# A nanobody interface on Acidocella TonB

A methionine on a short, alanine-rich helix distinguishes this site on the energy transducer TonB from an unclassified Acidocella. The binder is a nanobody (VHH), numbered sequentially along its chain, as is the target. All structures and outcomes are computed, and none has been checked by experiment.

Target sequence: PSADQLGLFRQSMRDAVQAVANQVYPAAAQMAGQSGAAEVTFTYDNGQVTGIALSRSSGYPLLDQAALQAARIAHYPMPPQGFAGRVYSVTVEVIFRAAATSVDGD

Starting nanobody: QVQLQESGGGLVQPGGSLTLSCAASGYTYSLKVTGWFRQAPGKENEGVAAIPKYDSFSTYADSVKGRFTISRDNAKDTVYLRMNSLKPEDTAIYYCASSKEYLPFNSDKWYWGQGTQVTVSS

Structure prediction before any mutation:
């Protein structure tokens, strides 16, 4: 596979993890103003993910645990044509940004 | 239906201490996490601290860590914020908020108190 195809594949896996990040963003972290990003590394083998580990801390234990959980529950794409039968080491950044709150003035 | 009522705000000198209370009433057993936000005039709402109901792990904003302590008395359905070493920058209306979920999908479903003013001034 070309470098462009590998880049798109890795981005699709990052997108899969990020799609669930808001579902795992703990209320306690949001209430304490904790936001940021963690890096998670895992092994990808034909749609299955193993060896999920934190490779760069966000600086907040709650966000780090949430990033690991996002990687566990994400819906990963199947390998594109030409990528089947290989094992990949994948690192993704998982971003937690505080949602806007509607309590201005209250 | 859950109601939150803050109390304990006031005027205090820099370096002073103050303890805020957030008393919950109504269907309180459903609450999972309670925390404090603050809003200074002309500034965005800012998270300060949080404590889960059934967990001793409390969490703080970097700007208050080491100075503020959040605690809970489950028998009274009350959460406290003890604020030490207060600075003029801590001046704000402090709001109690509580969630029925550890992982809220939408913060619009949080319960909010009406706020209590804290003023740190010479």
């Amino acid at each position: 596979p070309s470098a462009d195809q590998l880049g798109l594949f890795r981005q699709s896996m990052r997108d899969a993890v990020q799609a669930v990040a808001n579902q795992v963003y703990p209320a306690a972290a949001q209430m304490a103003g904790q936001s940021g990003a963690a890096e998670v590394t895992f092994t990808y083998d034909n749609g299955q993910v193993t060896g999920i580990a934190l490779s760069r801390s966000s600086g907040y234990p709650l966000l780090d645990q949430a990033a690991l959980q996002a990687a566990r529950i994400a819906h990963y794409p199947m390998p594109p044509q030409g990528f089947a039968g290989r094992v990949y080491s994948v690192t993704v950044e998982v971003i937690f940004r505080a949602a806007a709150t509607s309590v201005d003035g209250d | 239906q859950v109601q939150l009522q803050e109390s304990g705000g006031g005027l205090v000198q820099p370096g002073g201490s103050l303890t805020l209370s957030c008393a919950a009433s109504g269907y309180t057993y459903s609450l999972k996490v309670t925390g404090w936000f603050r809003q200074a005039p002309g500034k965005e709402n800012e998270g300060v601290a949080a404590i889960p109901k059934y967990d001793s792990f409390s969490t703080y904003a970097d700007s208050v860590k080491g100075r503020f302590t959040i605690s809970r008395d489950n028998a009274k359905d009350t959460v406290y914020l003890r604020m030490n070493s207060l600075k003029p920058e801590d001046t704000a209306i402090y709001y109690c908020a509580s969630s029925k979920e550890y992982l809220p999908f939408n913060s619009d479903k949080w319960y909010w108190g009406q706020g209590t003013q804290v003023t740190v001034s010479s």

In the starting model, binder Val33, Phe37, Ala50 and Trp110 surround target Met31, while CDR3 runs along target Gln23 to Gln30. Each candidate is compared with the template, the best design so far. Edits always refer to the binder.

## CDR2 and the sides of the target helix

Carrying V33K+T59V, the binder is predicted to bind worse than the template. Val33 in CDR1 lies against target Ala27, Ala28 and Met31, and Thr59 in CDR2 against target Ala32, Gln34 and Leu62. The candidate has no reliable pose. A long, charged lysine plausibly suits the nonpolar patch poorly, though either edit could be responsible.

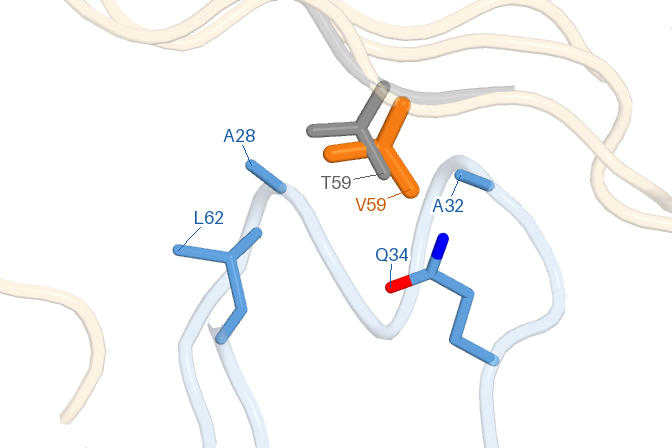
T59V overlaid on the template's pose near target Ala28, Ala32, Gln34 and Leu62, with the old side chain gray, the new one orange and target residues blue. The close-ups each come from a single predicted structure, whose polar contacts are dashed; some don't hold up in repeat predictions, and the text doesn't count them.

The modelled complex with F57Q+Y102L is likely no different in strength from the template's. Position 57 in CDR2 has no stable contact either way. Position 102 in CDR3 keeps its main-chain hydrogen bond to target Ala27, which needs no aromatic ring, although binder Val33 loses contact with that alanine. The template stays.

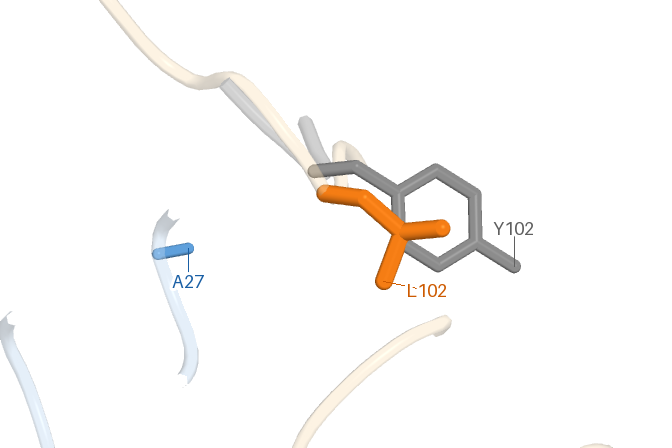
Y102L beside target Ala27.

The binder bearing G35L+P104W is expected to stick less well than the template. Gly35 in CDR1 grazes target Met31, and Pro104 in CDR3 rests on target Ala27. Both replacements add considerable bulk, so crowding may explain why the candidate cannot be placed with confidence.

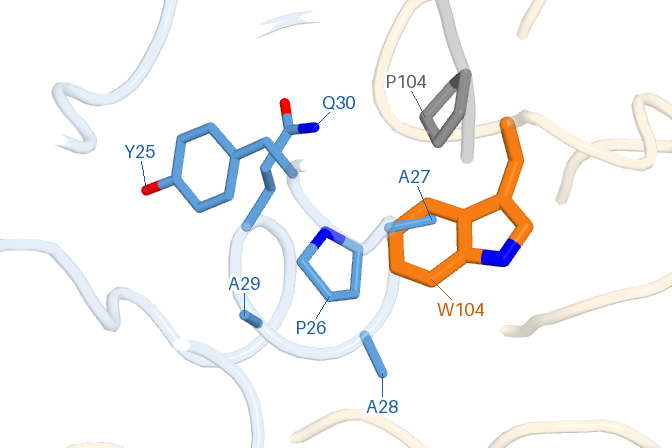
P104W superimposed on the template's pose beside target Tyr25 to Gln30.

Following G35D+F57Y+E101D, predicted binding is reduced. Glu101 in CDR3 only skims target Ala27, Phe57 has no regular partner, and the new pose is uncertain. Asp35 would put a charge near the nonpolar target Met31, a possible cause that is not isolated here.

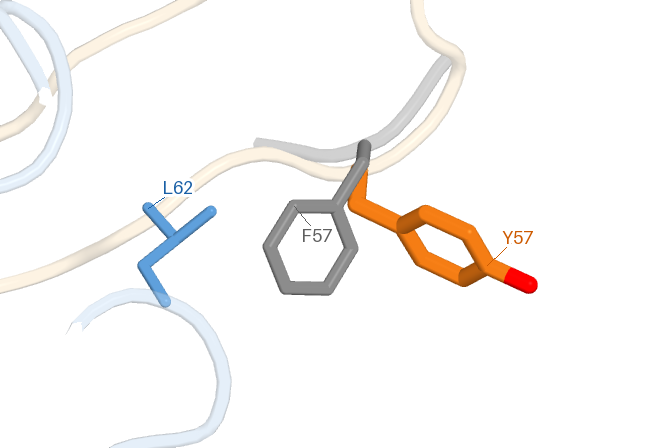
F57Y overlaid on the template's pose near target Leu62.

F57L+T59H appears to improve predicted binding greatly. Leu57 remains without a steady partner. His59 retains the threonine's contact with target Leu62 but not those with target Ala32 and Gln34, and binder Val33 leaves target Ala27. The flat imidazole may fit the leucine well, but the contacts do not explain so large a gain. Both edits enter the template.

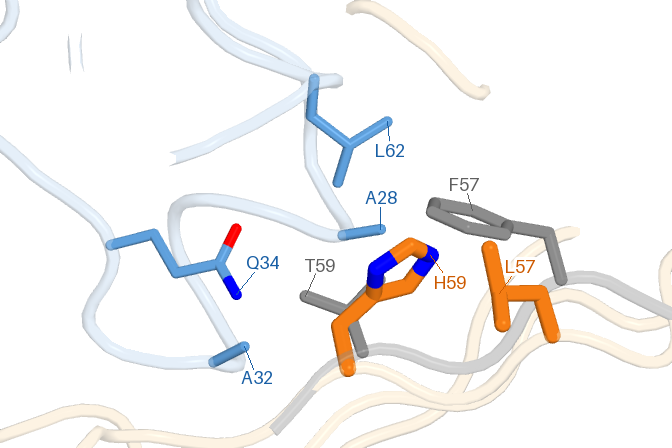
T59H and F57L with target Ala28, Ala32, Gln34 and Leu62.

## CDR3 and the CDR1 edge

Carrying V33G+Y102I+P104S, the binder is predicted to bind far worse than the template. Gly33 gives up the valine's packing on target Ala28 and Met31. Ile102 lies on target Ala27 and Ala28, its main-chain bond moving to the latter. Ser104 leaves target Ala27 and just brushes target Val24, which binder Leu103 releases. The loop seems to shift while nonpolar cover is lost.

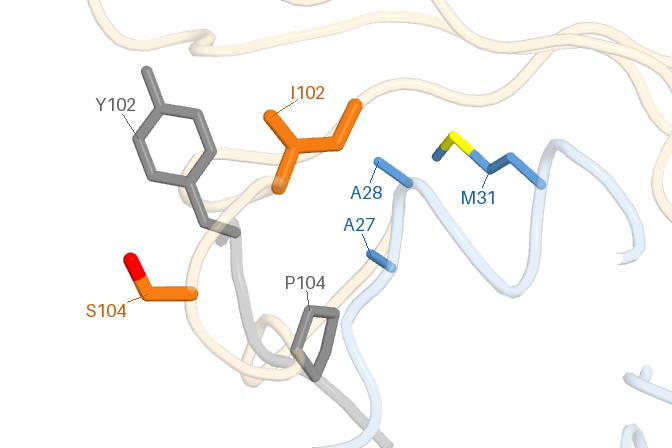
Y102I and P104S with target Ala27, Ala28 and Met31.

The computed complex with L103F+F105S, both in CDR3, is likely looser than the template's. Phe103 covers target Val24 and Pro26 as leucine does, but the small Ser105 loses the contact with target Gln23. Binder Tyr60 also loses its hydrogen bond to target Gln34. New framework contacts with target Gln30, Ala100 and Thr101 apparently do not compensate.

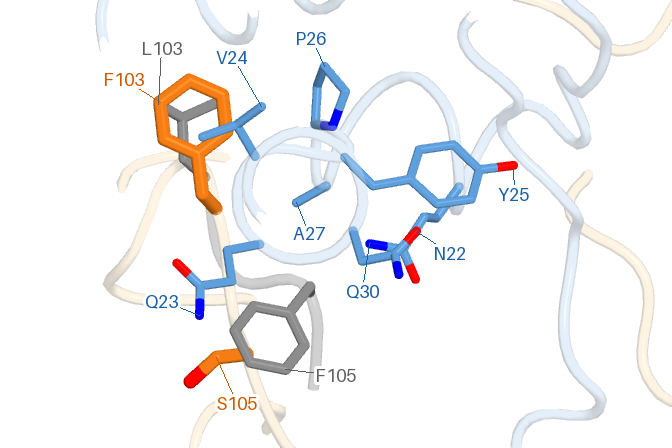
L103F and F105S with target Asn22 to Ala27 and Gln30.

The binder bearing G35S+F105N is expected to stick much less well than the template, and no dependable pose emerges. Serine adds a hydroxyl near target Met31, while asparagine replaces the ring lying on target Gln23. Either change could disturb the fit.

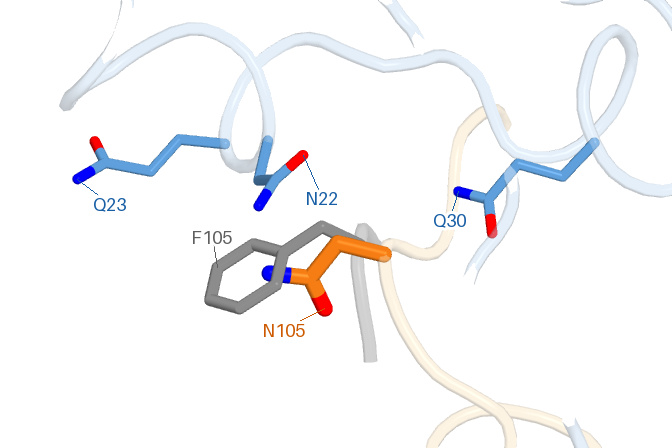
F105N laid over the template's pose near target Asn22, Gln23 and Gln30.

Following G35R+S99R+P104E, predicted binding falls sharply. Gly35 and the CDR3 residues Ser99 and Pro104 sit by target Met31 or Ala27, and the candidate's placement is unresolved. These nonpolar neighbours offer no countercharge, which probably disfavors arginine and glutamate.

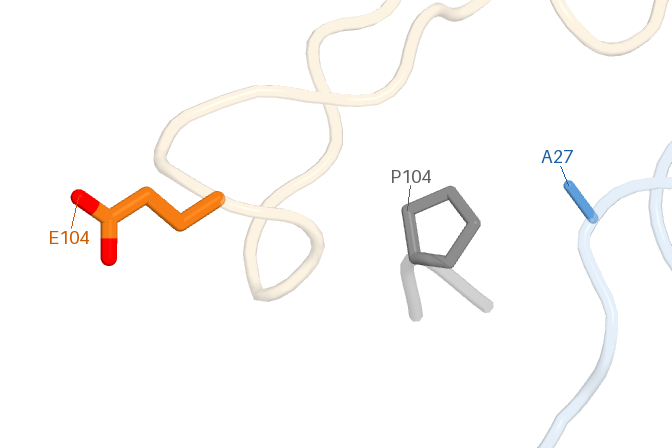
P104E overlaid on the template's pose beside target Ala27.

## The contacts with target Leu62 and Ala27

T34V+H59V+Y102I appears to impair predicted binding severely. In the template, Thr34 in CDR1 grazes target Met31, His59 meets target Leu62, and Tyr102 bonds to the backbone of target Ala27. Without a trustworthy new pose, the loss cannot be assigned to one edit.

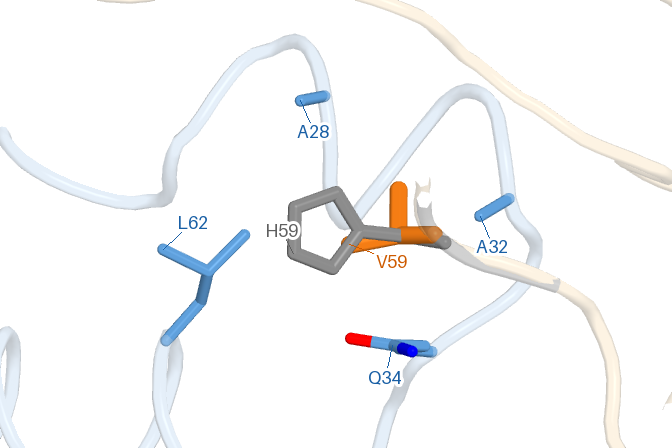
H59V with target Ala28, Ala32, Gln34 and Leu62.

Carrying V33G+Y102L, the binder is predicted to bind far worse than the template and finds no convincing pose. Leu102 is tolerated in an earlier candidate, where it keeps the bond to target Ala27. Suspicion therefore falls on Gly33, which has no side chain to cover target Ala28 and Met31.

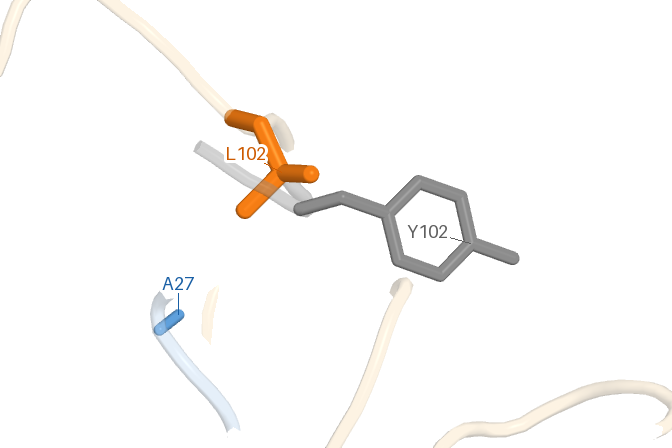
Y102L superimposed on the template's pose beside target Ala27.

The modelled complex with H59F+Y102E+F105T is likely much looser than the template's. Phe59 keeps target Leu62 and also reaches target Ala28, but Glu102 and Thr105 lose their predecessors' contacts with target Ala27 and Gln23. The bond from binder Tyr60 to target Gln34 disappears too. A loosened CDR3 may outweigh the extra packing.

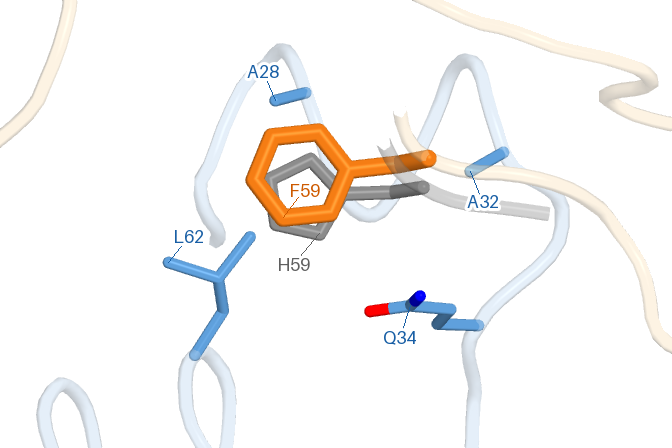
H59F with target Ala28, Ala32, Gln34 and Leu62.

The binder bearing P52T+H59T+Y102V is expected to stick far less well than the template. The edits remove a CDR2 proline skirting target Ala28, the histidine on target Leu62 and the tyrosine bonded to target Ala27. The pose is unreliable, but the loss is consistent with a preference for histidine over threonine at 59.

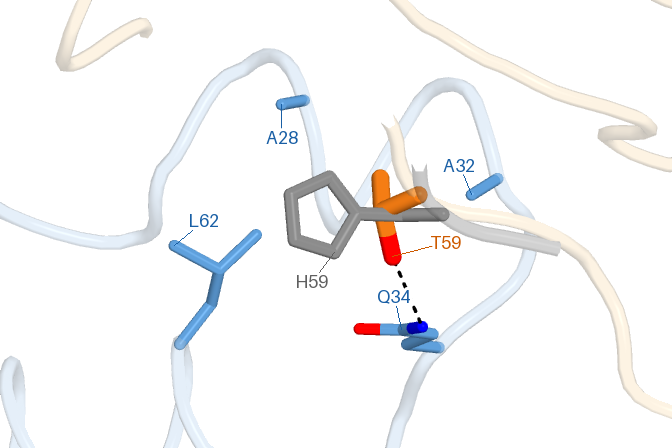
H59T with target Ala28, Ala32, Gln34 and Leu62.

## CDR3 from base to tip

Following A97V+P104N+F105T, predicted binding is enhanced. At the loop's base, Val97 packs against target Met31, which alanine hardly reaches. Asn104 exchanges proline's contact with target Ala27 for a backbone-mediated hydrogen bond to target Gln30. Thr105 keeps target Gln23, adds target Asn22 and Tyr25, and bonds to the Asn22 backbone. Thr105 also occurs in a much weaker candidate, so any benefit probably depends on its neighbours. All three edits join the template.

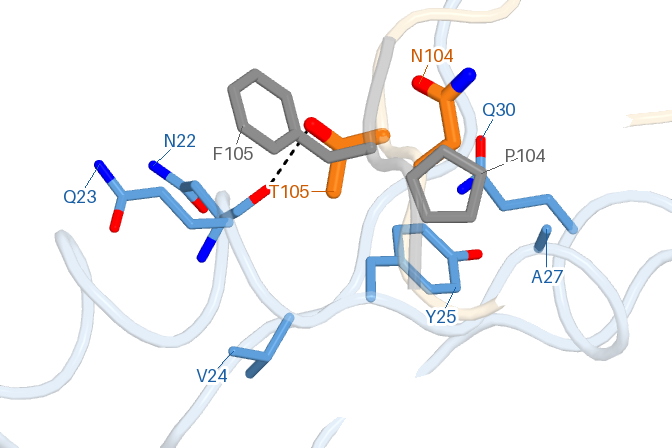
P104N and F105T with target Asn22 to Tyr25, Ala27 and Gln30.

G35N+E101R+W110P appears to weaken predicted binding greatly, leaving no credible pose. Trp110 in CDR3 spans target Ala27, Gln30 and Met31, a surface too broad for proline. Its removal is a plausible cause, although Asn35 and Arg101 also bring larger polar groups near target Met31 and Ala27.

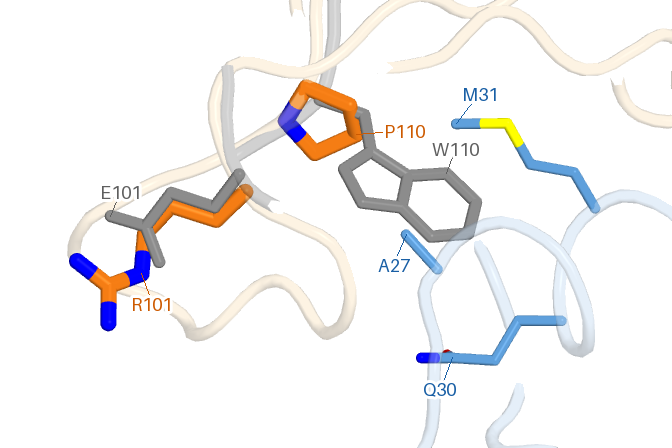
W110P and E101R overlaid on the template's pose near target Ala27, Gln30 and Met31.

Carrying Y102L+L103T, the binder is predicted to bind better than the template. Leu102 preserves the main-chain bond to target Ala27, while the shorter Thr103 keeps target Val24 and releases target Pro26. Binder Asn104 switches its hydrogen bond from target Gln30 to the Gln23 backbone, and binder Thr105 leaves Gln23 to bond with Gln30. Framework Gln39 gains target Val103. Smaller side chains may let the loop settle more favorably, and both edits are kept.

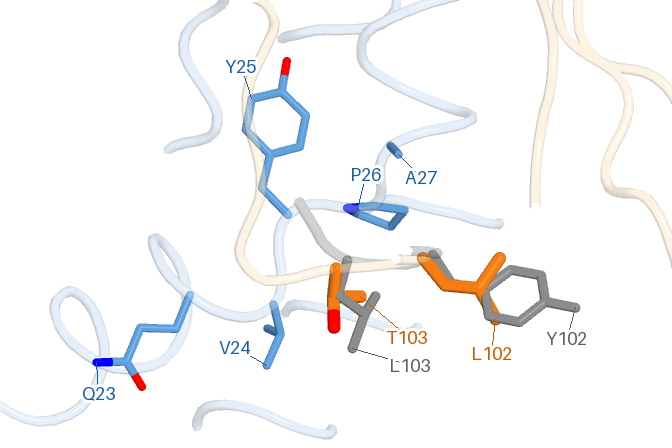
L103T and Y102L with target Gln23 to Ala27.

## The assembled interface

The best design overall carries F57L+T59H+A97V+Y102L+L103T+P104N+F105T. It has a confidently modelled interface and is predicted to bind far better than the starting nanobody.

Final sequence: QVQLQESGGGLVQPGGSLTLSCAASGYTYSLKVTGWFRQAPGKENEGVAAIPKYDSLSHYADSVKGRFTISRDNAKDTVYLRMNSLKPEDTAIYYCVSSKELTNTNSDKWYWGQGTQVTVSS

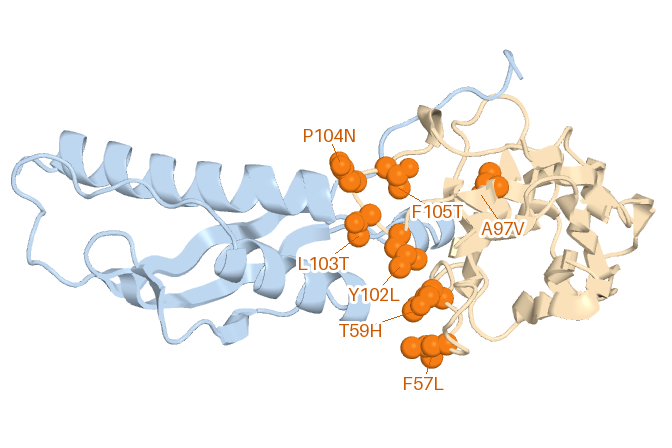
The whole final complex, with the target pale blue, the binder pale orange and side chains that differ from the start as orange spheres.

Because edits come in groups, single-position preferences are inferences. The predictions favor nonpolar enclosure of target Met31 by binder Val33, Phe37, Ala50, Val97 and Trp110, with histidine at binder position 59 against target Leu62. Framework residues add hydrogen bonds to target Met31, Ala32, Gln34, Tyr60 and Thr101, and pack on target Ala100 and Val103.

In CDR3, the predictions favor a residue at 102, such as leucine or tyrosine, that keeps the main-chain bond to target Ala27. They also favor compact polar residues at 103 to 105, in the combination Thr, Asn, Thr, along target Gln23, Val24, Ala27 and Gln30. Changes to avoid are replacing binder Gly35, stripping Val33 or Trp110, and placing new charges or a bulky residue at 104 against the target's alanine-rich helix.